# Substitutions in an antibody Fv modelled against an eL8-family domain protein

The starting design was an antibody Fv seated against a helix of its target, a ribosomal protein eL8/eL30/eS12/Gadd45 domain-containing protein from Bacillota. All structures and binding outcomes described here were computed, not measured. Residues are numbered sequentially along each chain.

Target sequence: MKSVLNLLGITRKAGKLTLGFTATSLAIKKGRILIVVMTKDSSPNTTEKIERLCKKYQVDIYYLFNQIELGRALGKSNLTVVGVASKEMASTIKKQILSARME

Starting design: VH: QVQLVQSGAEVKKPGASVKVSCKASGYTFTDDTMHWVRQAPGQGLEWMGYILVEYQWAKYNEKFRGKATMTSDTSASTAYMELSSLRSDDTAVYYCARKSDIVHAFDYWGQGTTVTVSS VL: DIVMTQSPSTLSASVGDRVTITCKASQDISDNLAWYQQKPGKAPKLLISDASKLQSGVPSRFSGSGSGTEFTLTISSLQPDDFATYFCQQYKQLPLTFGQGTKLEIK

Predicted complex (target, then binder):
Amino acid sequence: MKSVLNLLGITRKAGKLTLGFTATSLAIKKGRILIVVMTKDSSPNTTEKIERLCKKYQVDIYYLFNQIELGRALGKSNLTVVGVASKEMASTIKKQILSARME
Amino acid sequence: QVQLVQSGAEVKKPGASVKVSCKASGYTFTDDTMHWVRQAPGQGLEWMGYILVEYQWAKYNEKFRGKATMTSDTSASTAYMELSSLRSDDTAVYYCARKSDIVHAFDYWGQGTTVTVSS
Amino acid sequence: DIVMTQSPSTLSASVGDRVTITCKASQDISDNLAWYQQKPGKAPKLLISDASKLQSGVPSRFSGSGSGTEFTLTISSLQPDDFATYFCQQYKQLPLTFGQGTKLEIK
């Protein structure tokens, strides 16, 4: 999973990562988000709201990390949700998640 | 007024399955999340998961993954929970409960469905 | 998982008494706590949300307080209708968890 955090960092530097609930929600509604990564310790209300949006706009969700880990990797103190706005990066991140879970 | 009406009591043998229904009225069924909670005899309450009824998509407490399957029928304003491969320790009262975005807790509950698993 | 621990497990009291039930969370849940009343053979009934917000139709003798890890439910003057089991519940994070319950018996 450390490589997934690195890929998210690269995606952010490329300007293709939304950070946080508000930015990610807006980008989902605009059809810009391919996948969402949400932390396992997100509040039930935040979790349900993002899940509804993702189901409505057919965006896959991955539940990984905690708020401190995700925030630290992306230059924030805390971060609960991010959206990936690049097809290429989304495909690479999905492959890395599947590879790490097989181990 | 908001009302959740569940199907009647069930007696099952080990290895069988059961499907409990929860019919909602008095609110827009697709606006709120439906949760399921169980209570074993003389025990406390245990959260099982929820369903986004409009999308037929459920999130489970890991304890109940593979045991419980939550579904819905939006045209009937009804949520369902199926329990598979029943064992005697699945004997409990099963409640559906609504969580609203306003209250953030379970403001309305079904009357409960008793499932008894005996050999 | 966040463990919710209630005390006492059973409480005997007389009509008119002031009673207090305590709920402790294994980690900080801020004010993300609800209290429920359950009478025998009935579904739970929501009394209090957000640690202290009294639900519509619930008698004003019920009150809740606390934040962080320690919470109380208080009944200022116990009535015969208050015989029941009481549960706290956290909704800070999944899985949602309940206290083990406090059975209030009226002498």
């Amino acid at each position: 999973m450390k490589s997934v955090l690195n890929l998210l960092g690269i995606t952010r530097k490329a300007g293709k990562l939304t950070l946080g609930f508000t930015a990610t929600s807006l980008a989902i509604k605009k059809g810009r988000i391919l996948i969402v990564v949400m932390t396992k310790d997100s509040s039930p209300n935040t979790t349900e709201k993002i899940e509804r949006l993702c189901k409505k706009y057919q965006v896959d969700i991955y539940y990984l990390f905690n708020q401190i880990e995700l925030g630290r990797a992306l230059g924030k103190s805390n971060l609960t949700v991010v959206g990936v706005a690049s097809k290429e990066m989304a495909s690479t991140i999905k492959k890395q998640i599947l590879s790490a879970r097989m181990e | 007024q908001v009302q959740l009406v569940q199907s009647g009591a069930e007696v099952k043998k080990p290895g069988a399955s059961v499907k409990v229904s929860c019919k909602a009225s008095g609110y827009t069924f697709t606006d709120d999340t439906m949760h399921w909670v169980r209570q074993a005899p003389g025990q406390g309450l245990e959260w099982m998961g929820y369903i986004l009824v409009e999308y037929q998509w459920a999130k489970y407490n890991e304890k109940f993954r593979g045991k419980a399957t939550m579904t819905s029928d939006t045209s009937a304003s009804t949520a369902y929970m199926e329990l598979s491969s029943l064992r005697s320790d699945d004997t409990a009262v099963y409640y559906c409960a609504r969580k609203s975005d306003i209250v953030h807790a379970f403001d309305y509950w079904g009357q409960g469905t008793t499932v008894t698993v005996s050999s | 998982d966040i463990v919710m621990t209630q005390s006492p497990s059973t409480l005997s009291a007389s009509v008119g008494d002031r009673v207090t039930i305590t709920c402790k969370a294994s980690q900080d849940i801020s004010d993300n706590l609800a209290w429920y009343q359950q009478k025998p053979g009935k579904a739970p009934k929501l009394l209090i949300s957000d640690a202290s917000k009294l639900q519509s139709g619930v008698p004003s003798r019920f009150s809740g307080s606390g934040s962080g890890t320690e919470f109380t439910l208080t009944i200022s003057s116990l009535q015969p209708d208050d015989f029941a089991t009481y549960f706290c519940q956290q909704y800070k994070q999944l899985p949602l968890t309940f206290g083990q319950g406090t059975k209030l018996e009226i002498k």

VH supplied most of the interface. In CDR-H2, Tyr50, Leu52, Trp57 and Lys59 surrounded target Glu51, while Glu54 paired with target Arg52 and Tyr55 lay against target Lys55 and Lys56. VH Thr33 hydrogen-bonded to target Glu48 and Arg52. In CDR-H3, Lys99 and His104 engaged target Asn45, and Lys99 also formed a salt bridge with target Glu48. VL Leu94 rested on target Pro44 at the start of the helix.

## 1. VH Ile102Asp

In this binder, VH Ile102Asp was predicted to boost binding, and the mutant became the working design. Neither side chain at this CDR-H3 position made a steady target contact. However, the neighbouring VH Asp101 no longer sat close to target Glu48, so the gain may have come from a loop adjustment that eased repulsion between the two carboxylates.

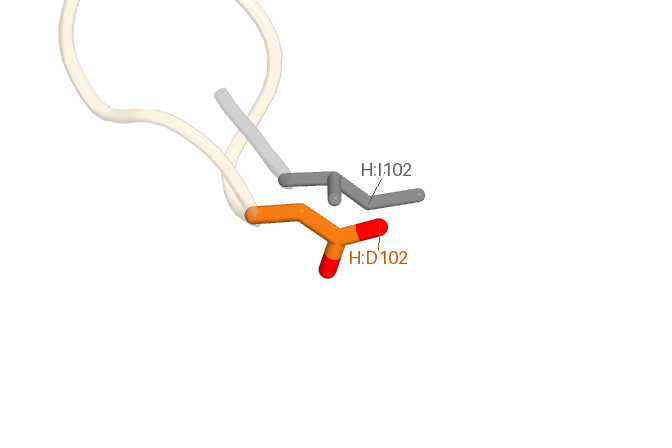
VH Ile102Asp is shown with the old side chain in gray and the new in orange; target residues, blue in other close-ups, are too distant to appear. Only one of the repeated predictions is pictured each time, with dashes for its possible hydrogen bonds; some don't hold up in repeat predictions, and the text doesn't count them.

## 2. VL Lys92His

The VL Lys92His mutant was predicted to be about as good a binder as the working design and was not carried forward. The CDR-L3 lysine had only grazed target residues Asp41 through Pro44, and histidine grazed Ser43 and Pro44. Despite the nearby target aspartate, the lysine's positive charge appeared to contribute little.

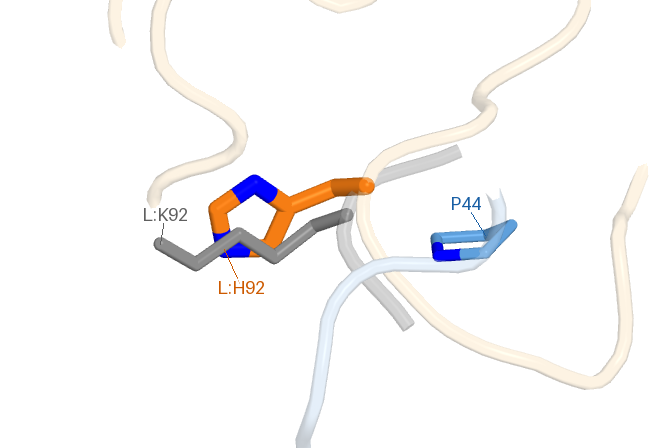
VL Lys92His is shown beside target Pro44.

## 3. VH Leu52Glu

The predicted consequence of VH Leu52Glu was greatly weakened binding, so leucine was retained. This CDR-H2 leucine had packed against target Glu51 and Arg52. The mutant adopted a different pose, in which the glutamate lay against target Tyr57. Replacing a nonpolar surface with a carboxylate next to target Glu51 probably made the original arrangement too costly, even with an arginine nearby.

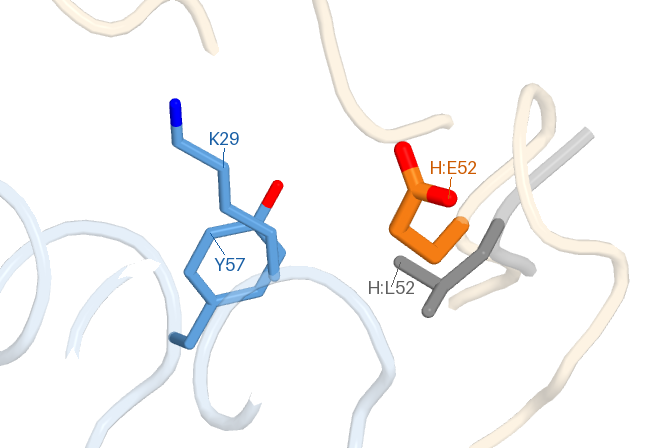
VH Leu52Glu is shown with target Lys29 and Tyr57, with the previous binder superimposed on the new pose.

## 4. VH Trp57Tyr

Under VH Trp57Tyr, the modelled interface became weaker, and the working design was unchanged. Like tryptophan, tyrosine at this CDR-H2 position lay against target Glu51 and Lys55. It added a hydrogen bond to target Tyr63, and VH Asp32 gained a backbone hydrogen bond to target Arg52. The contacts therefore did not explain the decline, although a hydroxyl can cost more to remove from water than its new bond returns.

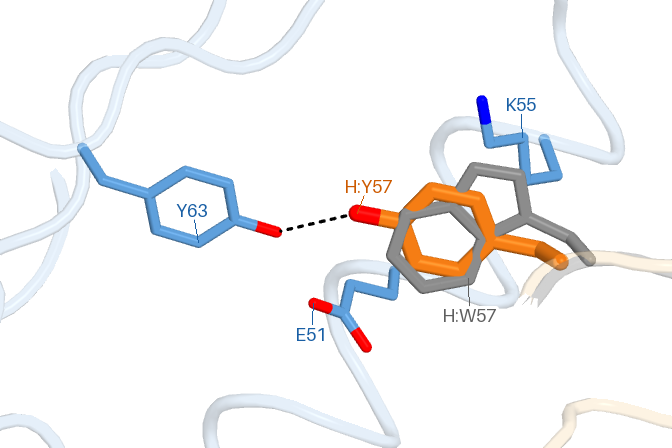
VH Trp57Tyr is shown with target Glu51, Lys55 and Tyr63.

## 5. VH Asp107Pro

For VH Asp107Pro, the computed binding verdict was favorable, and the substitution joined VH Ile102Asp in the working design. Neither residue, at the base of CDR-H3, had a lasting contact with the target. Elsewhere, VH Asp32 gained a backbone hydrogen bond to target Arg52, and VH Tyr50 stopped packing against target Glu48. These changes offered no clear explanation, but proline restricts the backbone and may have steadied a useful loop shape.

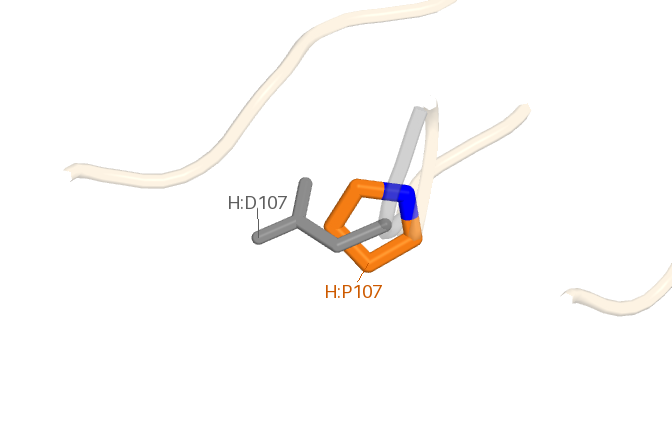
VH Asp107Pro is shown with no target residue near enough to be drawn.

## 6. VH Asp32Tyr

Once VH Asp32Tyr was introduced, the working design was outperformed in predicted binding, and this mutant replaced it. The CDR-H1 aspartate had made a backbone hydrogen bond to target Arg52, whereas tyrosine only brushed that residue. VH Thr33 lost its hydrogen bonds to target Glu48 and Arg52, and VH Glu54 lost its salt bridge to the same arginine.

In exchange, contacts formed near the start of the helix. VH Lys59 packed against target Thr47, VH His104 met target Pro44, and VH Asp102 made a backbone hydrogen bond to target Asn45. The benefit plausibly came from this redistribution more than from the tyrosine's own contact.

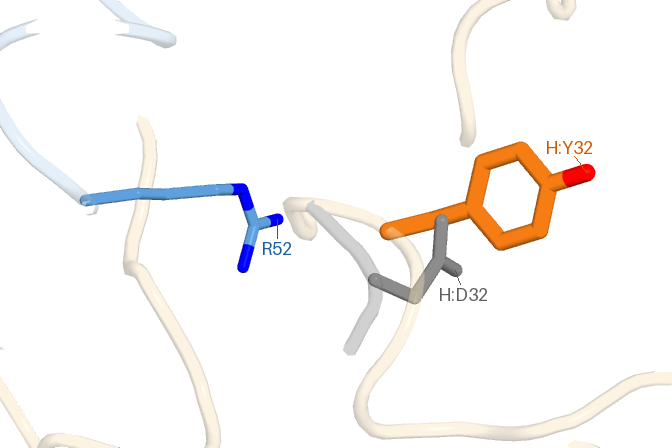
VH Asp32Tyr is shown beside target Arg52.

## 7. VH Tyr32Phe

In this binder, VH Tyr32Phe did not appreciably alter predicted binding, and tyrosine stayed. Phenylalanine made the same marginal contact with target Arg52, while VH Thr30 gained a backbone hydrogen bond to that residue. The hydroxyl thus seemed dispensable here, with either aromatic ring serving better than aspartate.

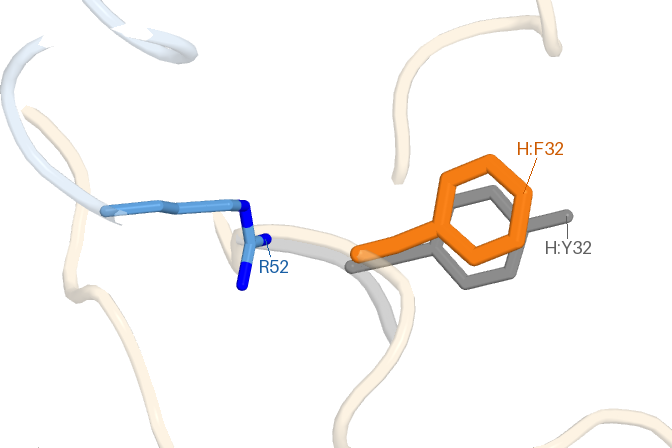
VH Tyr32Phe is shown next to target Arg52.

## 8. VL Leu96Asp

The VL Leu96Asp mutant was predicted to be a far worse binder than the working design and was set aside. The CDR-L3 leucine had made only light contact with target Pro44, yet the mutant could not be placed reliably on the target. This position commonly lies where VL meets VH, so a charge there may have disturbed the packing that supports the binding loops.

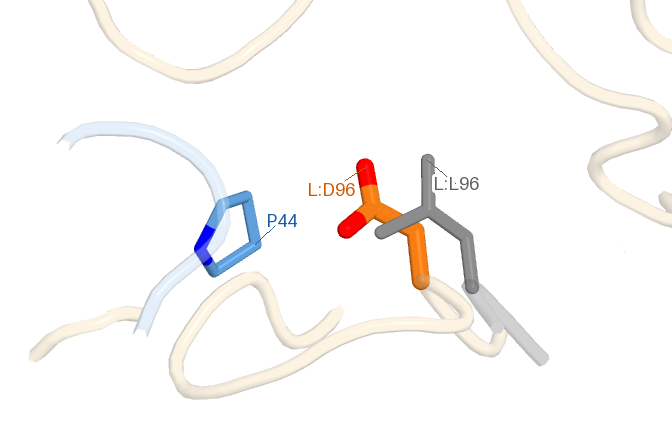
VL Leu96Asp is shown with target Pro44.

## 9. VH Tyr50Asn

The consequence of VH Tyr50Asn was a large loss of predicted binding, and the substitution was dropped. The CDR-H2 tyrosine had hydrogen-bonded to target Glu51; with asparagine, no dependable binding arrangement emerged. Asparagine can also donate hydrogen bonds, but it was probably too short to reach the carboxylate or fill the space left by the ring.

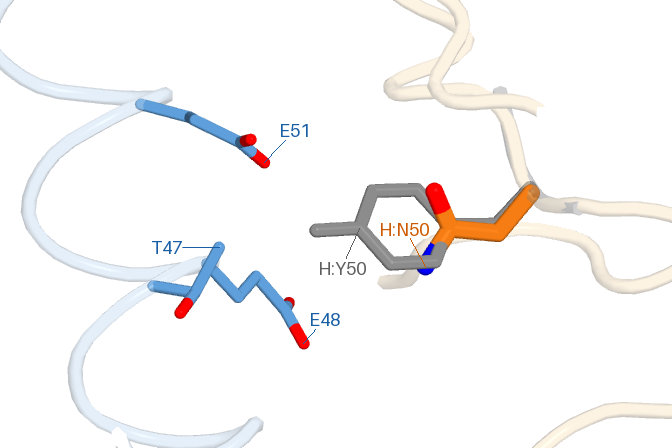
VH Tyr50Asn is shown with target Thr47, Glu48 and Glu51, with the mutant superimposed on the earlier design's pose.

## 10. VH Trp57Phe

Under VH Trp57Phe, the modelled interface became neither clearly stronger nor weaker, so tryptophan remained. Phenylalanine preserved the packing against target Glu51 and Lys55, and VH Thr30 gained a backbone hydrogen bond to target Arg52. A single ring apparently sufficed to cover the aliphatic parts of these long, charged side chains. This suggested that tyrosine had fared worse here because of its hydroxyl, not its size.

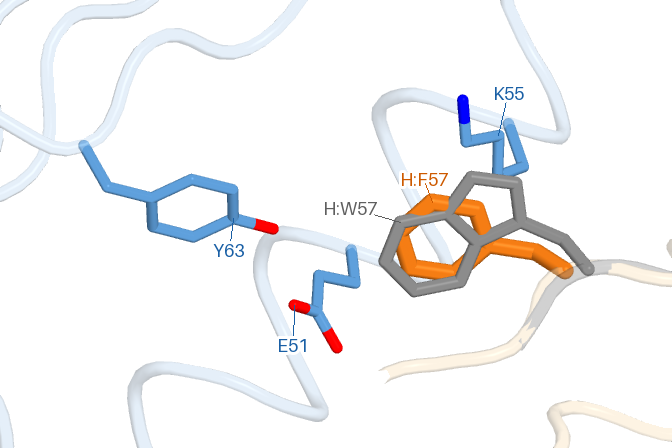
VH Trp57Phe is shown among target Glu51, Lys55 and Tyr63.

## 11. VH Tyr50Phe

For VH Tyr50Phe, the computed binding verdict was strongly unfavorable, and tyrosine was kept. Removing the hydroxyl eliminated the hydrogen bond to target Glu51 and left the ring without a stable target contact. The salt bridge between VH Lys59 and target Glu51 also disappeared. The hydroxyl may therefore have held the glutamate in position for the lysine, which would explain how one oxygen atom could matter so much.

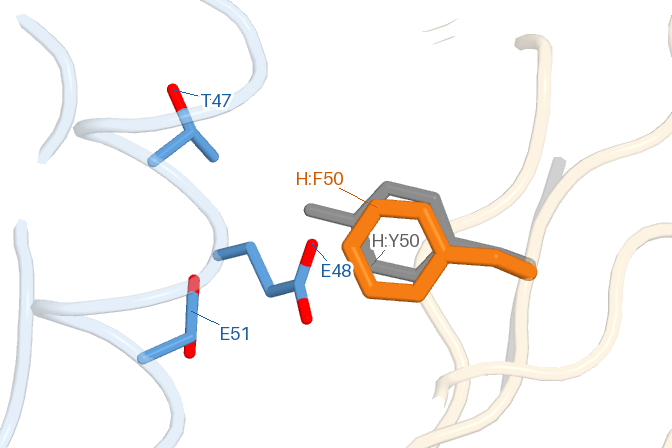
VH Tyr50Phe is shown with target Thr47, Glu48 and Glu51.

## 12. VH His104Phe

With VH His104Phe in place, the working design was roughly matched in predicted binding and was not replaced. In the working design, this CDR-H3 histidine packed against target Pro44 and Asn45 and hydrogen-bonded to target Asn45 and Glu48. Phenylalanine packed against all three without those bonds, and the backbone bond between VH Thr30 and target Arg52 appeared again. Either the histidine's hydrogen bonds contributed little, or the new contacts offset their loss.

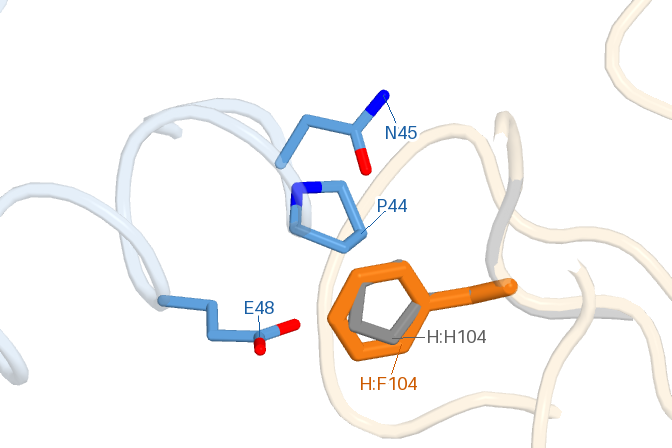
VH His104Phe is shown beside target Pro44, Asn45 and Glu48.

## 13. VL Tyr91Gln

In this binder, VL Tyr91Gln sharply reduced predicted binding and was not adopted. Both residues at this CDR-L3 position only skimmed target Pro44, but contacts shifted elsewhere. VH Lys59 lost its packing against target Thr47, VH Asp102 its backbone bond to target Asn45, and VH His104 its packing against target Pro44. New contacts from VH Thr30 to target Arg52, and from VH His35 and Tyr50 to target Glu48, did not compensate. The lost contacts were those gained with VH Asp32Tyr, suggesting that the VL ring helped support that arrangement.

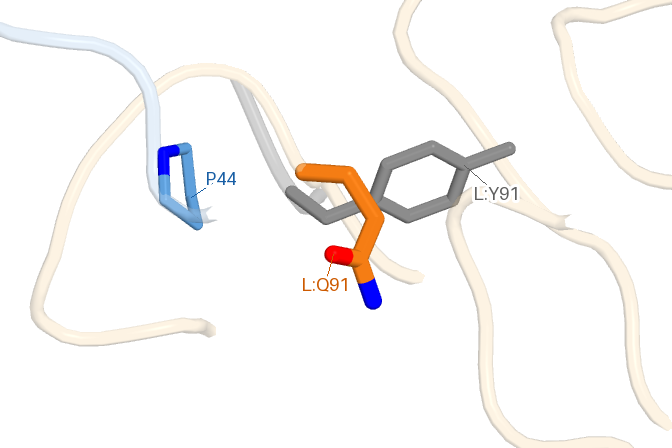
VL Tyr91Gln is shown next to target Pro44.

## 14. VH Tyr50Leu

The VH Tyr50Leu mutant was predicted to be a much poorer binder than the working design, which was retained. Leucine could not reproduce the hydrogen bond to target Glu51, and the mutant's position on the target was uncertain. Together with asparagine and phenylalanine, this result implied that the site needed a hydrogen-bond donor held at the reach of a tyrosine.

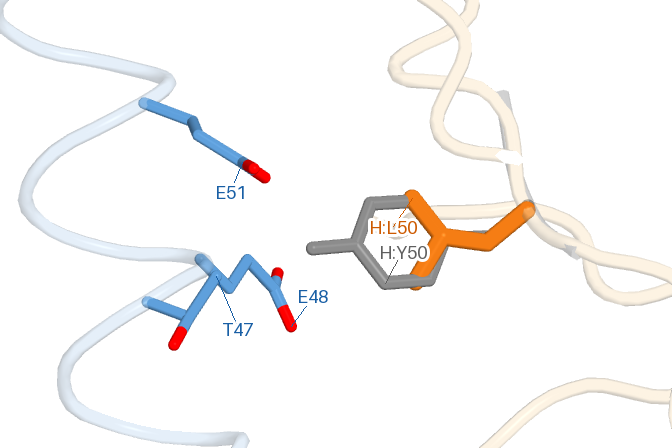
VH Tyr50Leu is shown with target Thr47, Glu48 and Glu51, with the mutant overlaid on the earlier design's pose.

## 15. VH His104Gly

The predicted consequence of VH His104Gly was severely weakened binding, so histidine stayed. Glycine kept none of the histidine's contacts with target Pro44, Asn45 and Glu48, and both VH Lys59 and VL Leu94 lost their packing against target Thr47. Target Glu48 gained contacts with VH Thr33, His35 and Tyr50, but these did not make up the difference. Since phenylalanine had been tolerated, the likely cause was the missing ring, perhaps compounded by a more flexible loop.

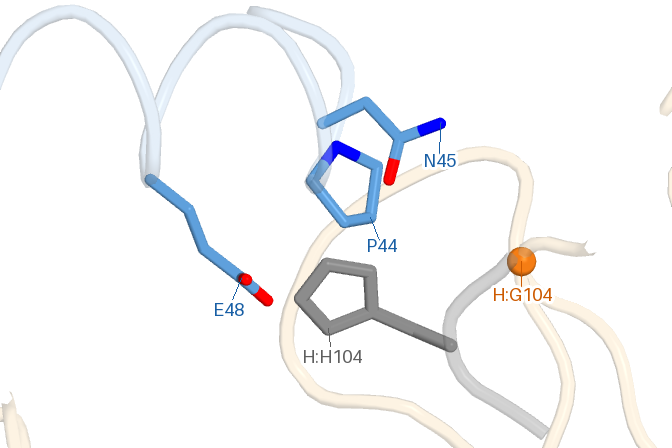
VH His104Gly is shown with target Pro44, Asn45 and Glu48.

## The final design and what the predictions favored

The best design overall was mutant 6, which carried VH Asp32Tyr, Ile102Asp and Asp107Pro with VL unchanged. It was predicted to bind far better than the starting design, and its interface was modelled with confidence.

Final design: VH: QVQLVQSGAEVKKPGASVKVSCKASGYTFTDYTMHWVRQAPGQGLEWMGYILVEYQWAKYNEKFRGKATMTSDTSASTAYMELSSLRSDDTAVYYCARKSDDVHAFPYWGQGTTVTVSS VL: DIVMTQSPSTLSASVGDRVTITCKASQDISDNLAWYQQKPGKAPKLLISDASKLQSGVPSRFSGSGSGTEFTLTISSLQPDDFATYFCQQYKQLPLTFGQGTKLEIK

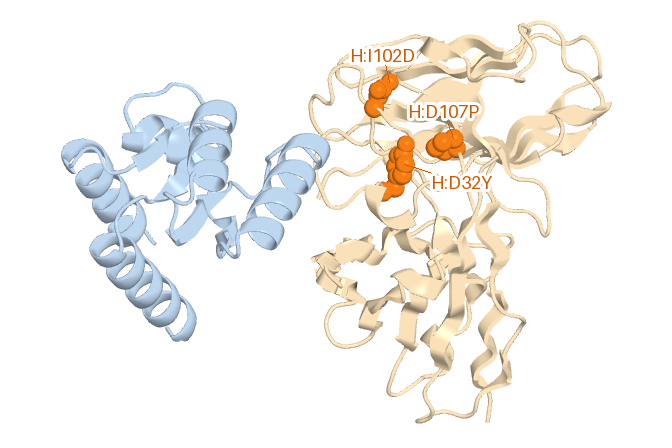
The final complex is shown with the target in pale blue, the binder in pale orange and the side chains that differ from the start as orange spheres.

The predictions favored a binder that enclosed target Glu51 with a tyrosine hydroxyl at VH 50, a nonpolar leucine at VH 52, and tryptophan or phenylalanine at VH 57. At the start of the helix, they favored a ring at VH 104, either histidine or phenylalanine, against target Pro44 and Asn45. The VH Lys59 salt bridge and packing by VH Thr33, VH Tyr55, VL Gln93 and VL Leu94 also featured in the final interface, although these positions were not varied.

The predicted gains came from side chains with little direct target contact: an aromatic ring at VH 32, aspartate at VH 102 and proline at VH 107. VL Tyr91 and Leu96 were similarly marginal in their contacts but appeared worth preserving. The predictions argued against an acid at VH 52 or VL 96, glutamine at VL 91, tyrosine at VH 57, glycine at VH 104, and every tested replacement of VH Tyr50.